Substitutions in a minibinder against Microthrix WhiB

The starting design is a 94-residue helical minibinder that lays its fifth helix against the transcriptional regulator WhiB from Microthrix. All structures and changes in binding here are computed, and none has been checked by measurement.

Target sequence: MQTWQRNASCVGLDSSIFYPPTDREAGRAKAVCAECPVRQDCLEFALTVREKEGVWGGLTAVERQRLVRRRRRQRRAALASTG

Starting design: PSREEILRRIAKKVAKLLGLSEEDVLGTGERLGFDEELERIFEESESAEEMKAGFRKAIAELKAKMKSYSMQEIMDAYVLMFMIREMISLLENQ

A model of the two together, with the target as the first chain:
């Protein structure tokens, strides 16, 4: 049975790479995530578990928060139009 | 229902939610070294309130240890916390 976690490019790397002290220093983590064959699965995981820090799926915490807000607005609009 | 039946039901739900295999979800406790503590909480608590308190303590321990974890261990910790939260939710419905 396939699991996306074992195919992630961050496997075996120091977790500190993905938790840089500032978003300016996120470049290394983003470069690793850009090569990751399961980047989208990793992003969805981080959104689902509500990870508040670090670079997950190529996005910083701020970028993920913005995405969550956008998706919530889109879902509310869709539910209002159906109901 | 037995502990194993409850765990498999919860693992199926968590695996579907997180896009993982049931096998990987069920394995998180052992991989992180929490399996014996969680089994003791389930088997030895004398009340639902004691069991919930034990599970909440286990979540706090996971969060504290996550600072020293690898990325894969952090992922496993989130999966295990979802499993534990589902256990607490079942107890709140009793």
């Amino acid at each position: 049975m396939q699991t996306w976690q074992r195919n992630a490019s961050c496997v075996g790397l120091d977790s500190s790479i993905f938790y840089p002290p500032t978003d300016r220093e996120a470049g290394r983590a983003k470069a690793v995530c850009a090569e990751c064959p399961v980047r989208q699965d990793c992003l969805e995981f981080a959104l689902t578990v509500r990870e508040k820090e670090g670079v997950w799926g190529g996005l910083t915490a701020v970028e993920r928060q913005r995405l969550v807000r956008r998706r919530r607005r889109q879902r509310r609009a869709a539910l209002a139009s159906t109901g | 229902p037995s502990r194993e039946e409850i765990l498999r039901r919860i693992a199926k739900k968590v695996a579907k939610l997180l896009g993982l295999s049931e096998e990987d979800v069920l394995g998180t406790g052992e991989r992180l070294g929490f399996d014996e503590e969680l089994e003791r909480i389930f088997e030895e608590s004398e009340s639902a309130e004691e069991m919930k308190a034990g599970f909440r303590k286990a979540i706090a321990e996971l969060k504290a240890k996550m600072k020293s974890y690898s990325m894969q261990e952090i992922m496993d910790a989130y999966v295990l916390m979802f499993m534990i939260r589902e256990m607490i939710s079942l107890l709140e419905n009793q």

Binder Met71, Ile74, Met75, Tyr78, Val79 and Phe82 cover a largely aromatic target surface that includes Trp4, Phe18, Tyr19, Phe45, Val49 and Trp56. Binder Leu17, Leu18, Leu20 and Asp24 sit alongside. Every substitution is in the binder, and each design is compared with the parent sequence, the best so far.

Met71Leu with Gln72Asn is predicted to bind much more weakly. The model cannot place this variant reliably. Met71 rests against target Cys10, Ser15, Phe18, Tyr19 and Trp56, whereas Gln72 is peripheral, so a poor fit of branched leucine is the likelier cause.

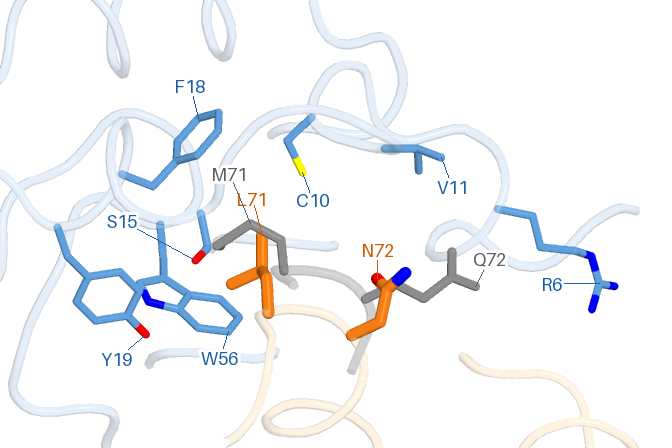
Met71Leu and Gln72Asn near target Val11, Phe18 and Trp56, with old side chains gray, new ones orange and target residues blue. These views use one predicted model apiece and draw its polar contacts as dashes; the text follows the consensus of the predictions, so the two can differ.

Leu20Ile, Asp24Glu and Met75Arg together weaken predicted binding. Ile20 only grazes target Trp4 and Gln5, and Glu24 lacks aspartate's salt bridge to target Arg6. Arg75 keeps methionine's neighbours, but burying a charge among aromatic rings may be costly.

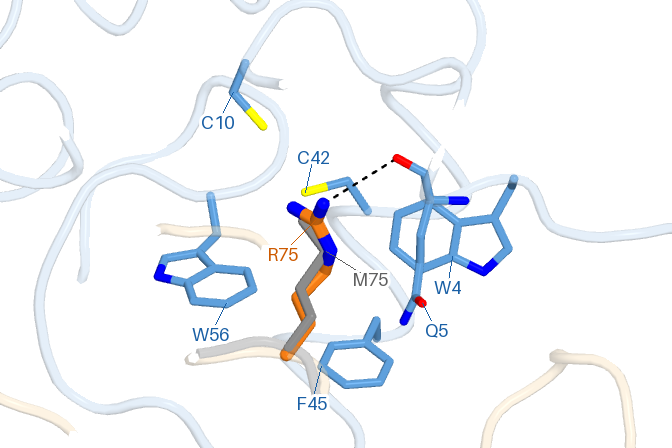
Met75Arg among target Trp4, Phe45 and Trp56.

The design with Asp24Leu, Tyr78Lys and Phe82Trp is expected to bind more weakly. Lys78 pairs with target Glu51 but leaves target Phe45, and Leu24 cannot make aspartate's polar contacts. Trp82 reaches target Arg50, apparently without compensating.

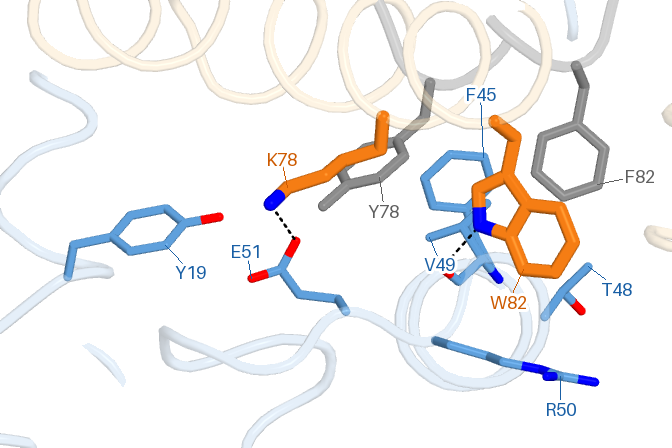
Tyr78Lys and Phe82Trp beside target Phe45, Val49, Arg50 and Glu51.

With Leu20Ile, Asp24Glu and Met71Pro, predicted binding is much weaker. No dependable pose emerges. Proline lacks methionine's reach into the target's aromatic cluster, a plausible cause that this design does not isolate.

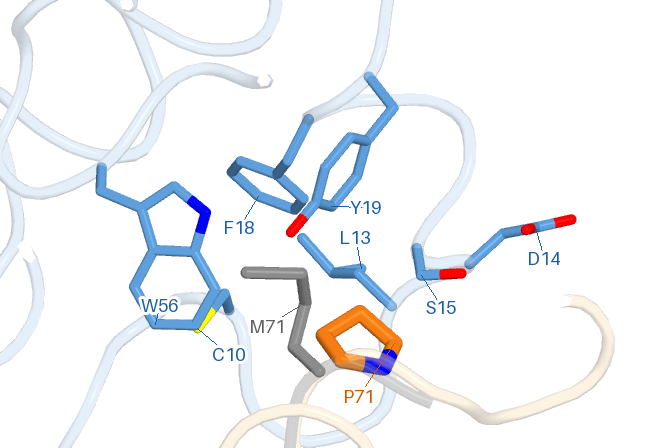
Met71Pro, laid onto the parent's pose, near target Phe18, Tyr19 and Trp56.

Combining Leu18Tyr, Asp24Ile and Phe82Met gives a design predicted to bind more weakly. Tyr18 gains contact with target Val49 as position 82 loses it. Ile24 gives up the hydrogen bond to target Thr3 and the salt bridge to target Arg6, which may outweigh the new packing.

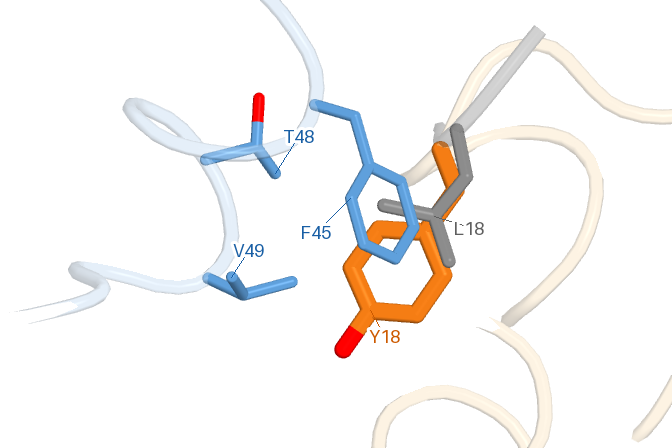
Leu18Tyr beside target Phe45, Thr48 and Val49.

Arg31Glu, Met71Trp and Met75Val make computed binding much weaker. The binder's placement becomes uncertain. Arg31 has no lasting target contact, so suspicion falls on replacing two flexible methionines with a bulky ring and a short branched side chain.

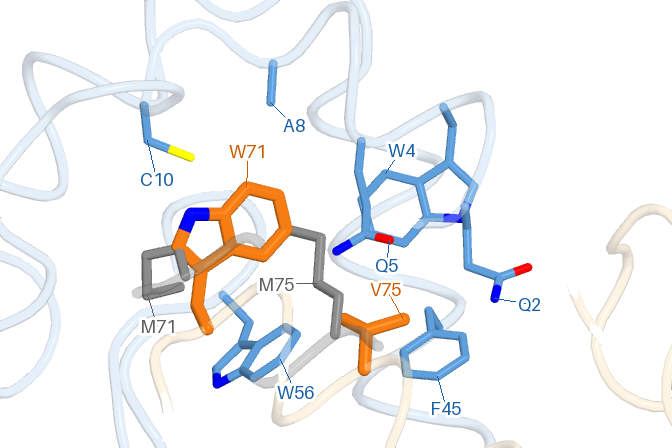
Met71Trp and Met75Val near target Trp4, Cys10, Phe45 and Trp56.

Leu18Tyr with Tyr78Arg is predicted to bind much more weakly. There is no trustworthy complex to inspect. Both original residues lie against target Phe45, so disrupting the cover over that ring may be responsible.

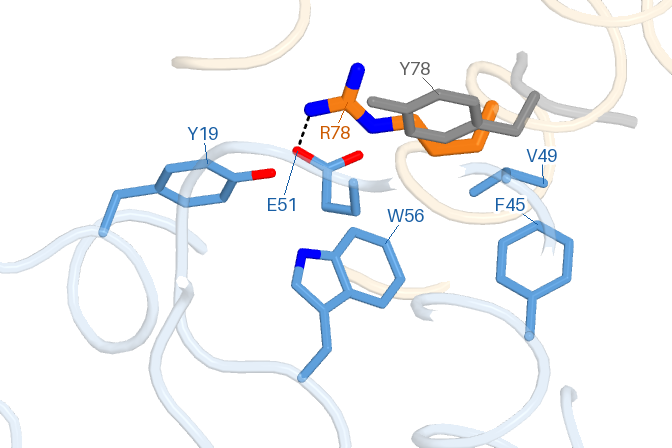
Tyr78Arg near target Phe45, Val49 and Glu51.

Leu20Thr with Met66Arg is predicted to bind more tightly. Met66 makes no lasting contact, but Arg66 lies against target Tyr19 and forms salt bridges with target Glu51 and Glu53. Thr20 only brushes the target, so charge pairing with this acidic loop is the likelier source of the gain. Both substitutions enter the parent sequence.

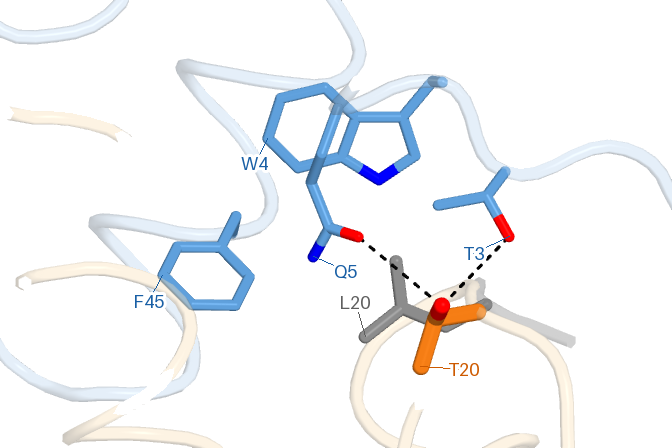
Leu20Thr beside target Thr3, Trp4 and Gln5.

Adding Lys63Arg, Ile74Arg and Tyr78Ala tightens predicted binding. Arg63 makes a new salt bridge to target Glu53, while Arg74 keeps isoleucine's contacts with target Tyr19 and Trp56 and adds Phe18. Ala78 retains target Phe45 but releases Val49 and Glu51. The binder also shifts, perhaps because alanine leaves room, so no single change can be credited. All three are carried forward.

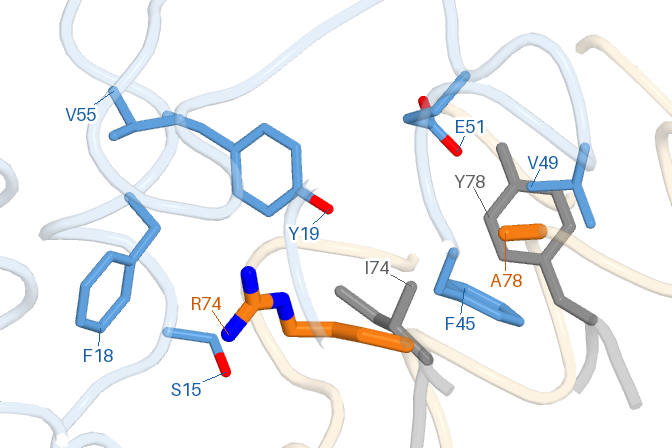
Ile74Arg and Tyr78Ala near target Phe18, Tyr19, Phe45 and Glu51.

The design with Glu36Lys, Gln72Glu and Arg74Ile is expected to bind more weakly. Position 36 stays off the interface and position 72 still meets target Met1. Ile74 trades target Phe18 for Ser15, and binder Lys67 loses target Ser16 and Tyr19, suggesting that arginine better supports this pose.

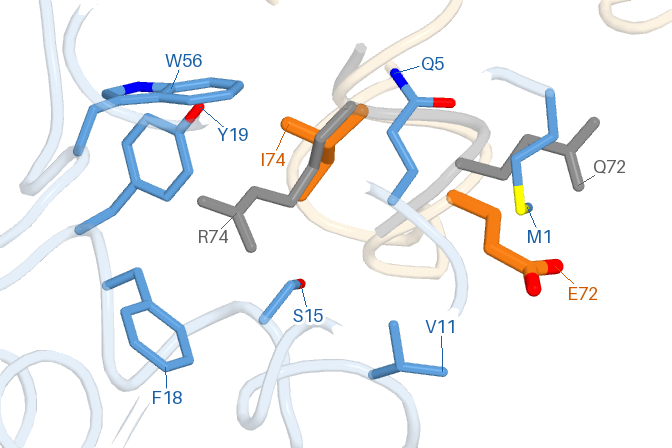
Arg74Ile and Gln72Glu near target Met1, Ser15, Tyr19 and Trp56.

For Leu18Phe, Gln72Thr and Arg74Tyr, the prediction is much weaker binding. The model finds no convincing arrangement. Rigid rings may fit poorly where Leu18 meets target Phe45, Thr48 and Val49, or where Arg74 lies among the target's aromatics.

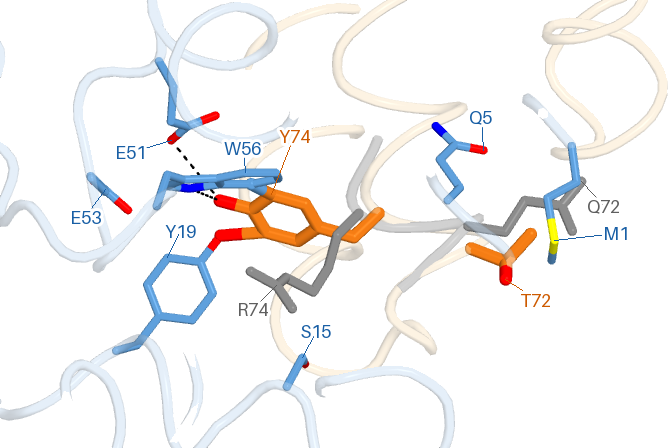
Arg74Tyr and Gln72Thr near target Met1, Tyr19 and Trp56.

Met71His, Met75Tyr and Ala78Tyr yield a design predicted to bind much more weakly. Position 71 exchanges target Cys10 for Phe18, Tyr19 and Trp56, Tyr75 loses target Trp56, and Tyr78 regains its hydrogen bond to target Glu51. The pose shifts, possibly through crowding, but the contacts alone do not explain so large a loss.

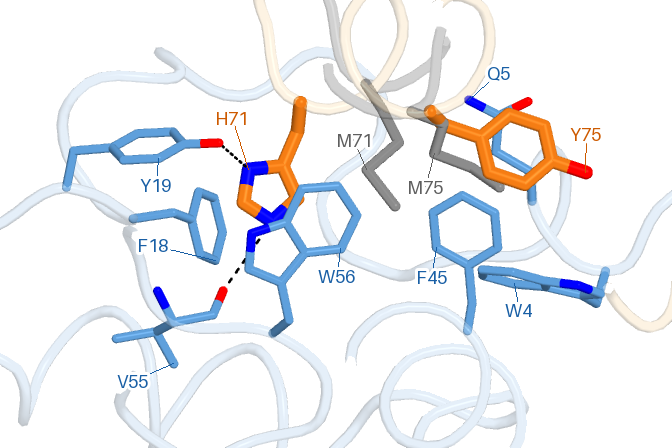
Met75Tyr and Met71His among target Trp4, Tyr19, Phe45 and Trp56.

Lys67Leu with Arg74Lys weakens modelled binding. Leu67 stays against target Tyr19 and swaps packing on target Ser16 for a backbone hydrogen bond. Lys74 no longer reaches target Phe18, hinting that arginine's length and flat guanidinium group matter beyond its charge.

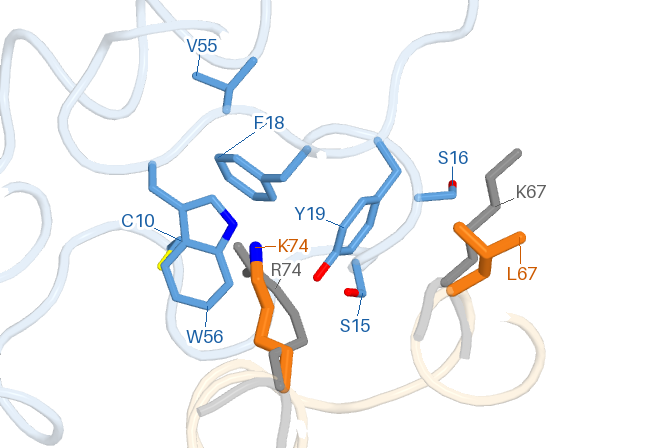
Arg74Lys and Lys67Leu near target Ser16, Phe18, Tyr19 and Trp56.

Arg66Lys with Asp76Leu leaves predicted binding about the same. Lys66 preserves the contact with target Tyr19 and the salt bridge to target Glu53, so either long cation seems to serve. Position 76 only skims target Met1 in both forms. The parent sequence is kept.

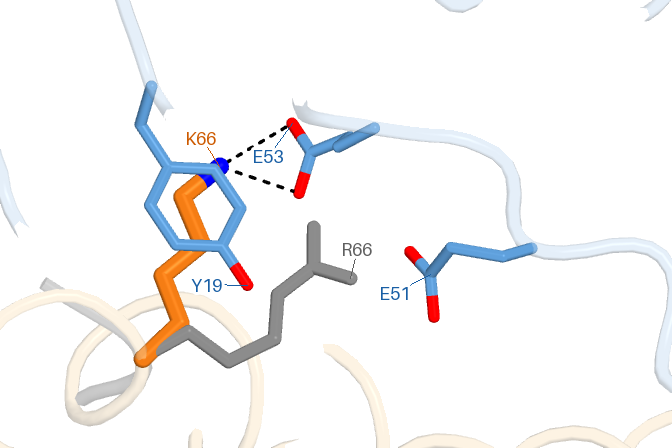
Arg66Lys beside target Tyr19, Glu51 and Glu53.

Lys67Gln with Met75Tyr is predicted to bind about as tightly as the parent sequence. Gln67 keeps target Ser16 and Tyr19, and Tyr75 keeps target Trp4, Gln5, Phe45 and Trp56. Tyrosine here is therefore unlikely to explain by itself the loss seen alongside Met71His and Ala78Tyr. Neither substitution is retained.

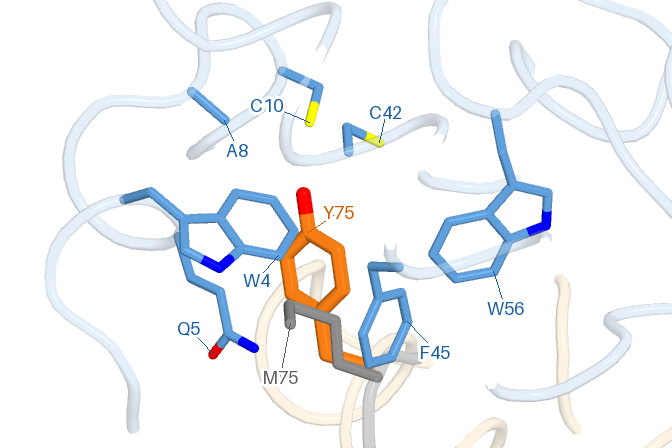
Met75Tyr among target Trp4, Gln5, Phe45 and Trp56.

With Leu17Glu, Gln72Glu and Phe82Ser, the design is predicted to bind more tightly. Ser82 still meets target Val49, while the glutamates only graze the target. Binder Arg74 loses target Phe18 but gains a hydrogen bond to target Ser15, so that ring contact appears dispensable. The contacts offer no clear explanation, though polar residues may suit these edge positions. All three are kept.

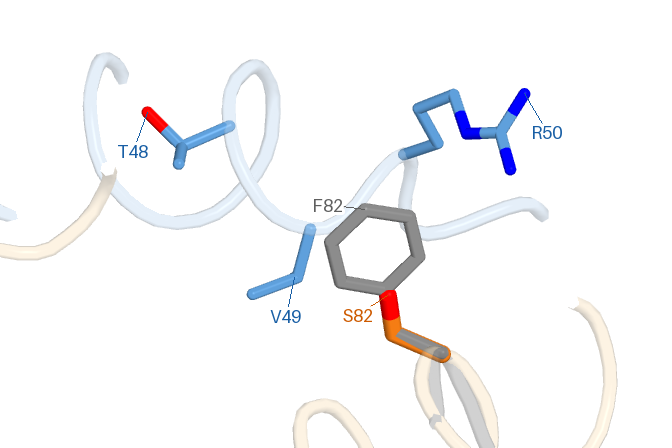
Phe82Ser beside target Thr48, Val49 and Arg50.

This design is the best overall and is predicted to bind much more tightly than the start. It carries Leu17Glu, Leu20Thr, Lys63Arg, Met66Arg, Gln72Glu, Ile74Arg, Tyr78Ala and Phe82Ser. In its confidently modelled interface, binder Arg85 also hydrogen-bonds to the backbone of target Val49 and Arg50, and binder Glu86 pairs with target Arg50.

Final design: PSREEILRRIAKKVAKELGTSEEDVLGTGERLGFDEELERIFEESESAEEMKAGFRKAIAELRAKRKSYSMEERMDAAVLMSMIREMISLLENQ

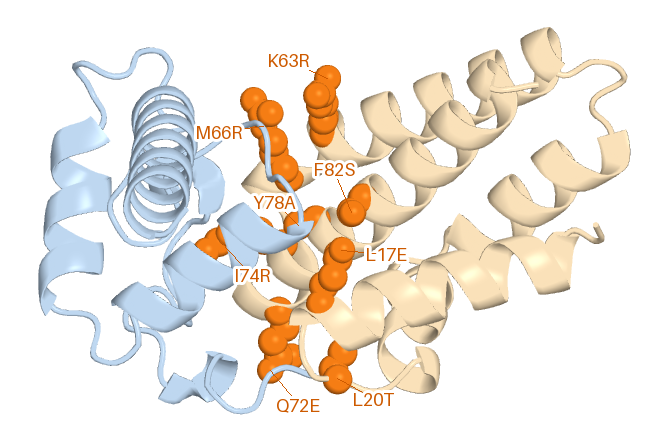
The final complex, with the target pale blue, the binder pale orange and side chains that differ from the start as orange spheres.

The predictions favor a nonpolar core of binder Leu18, Met75, Ala78 and Val79 around target Phe45, with Met71 beside target Trp4 and Cys10. Position 75 also appears to accept tyrosine. Around that core, they favor arginine at binder position 74 against target Tyr19 and Trp56, and long positive side chains at 63 and 66 facing target Glu53. Binder positions 17, 20, 72 and 82 can be polar.

The predictions argue against replacing binder Met71, putting rings at 18, placing positive charge at 75 or 78, making Asp24 nonpolar, or exchanging Arg74. Each of these changes comes with other substitutions, so the individual cautions remain inferences.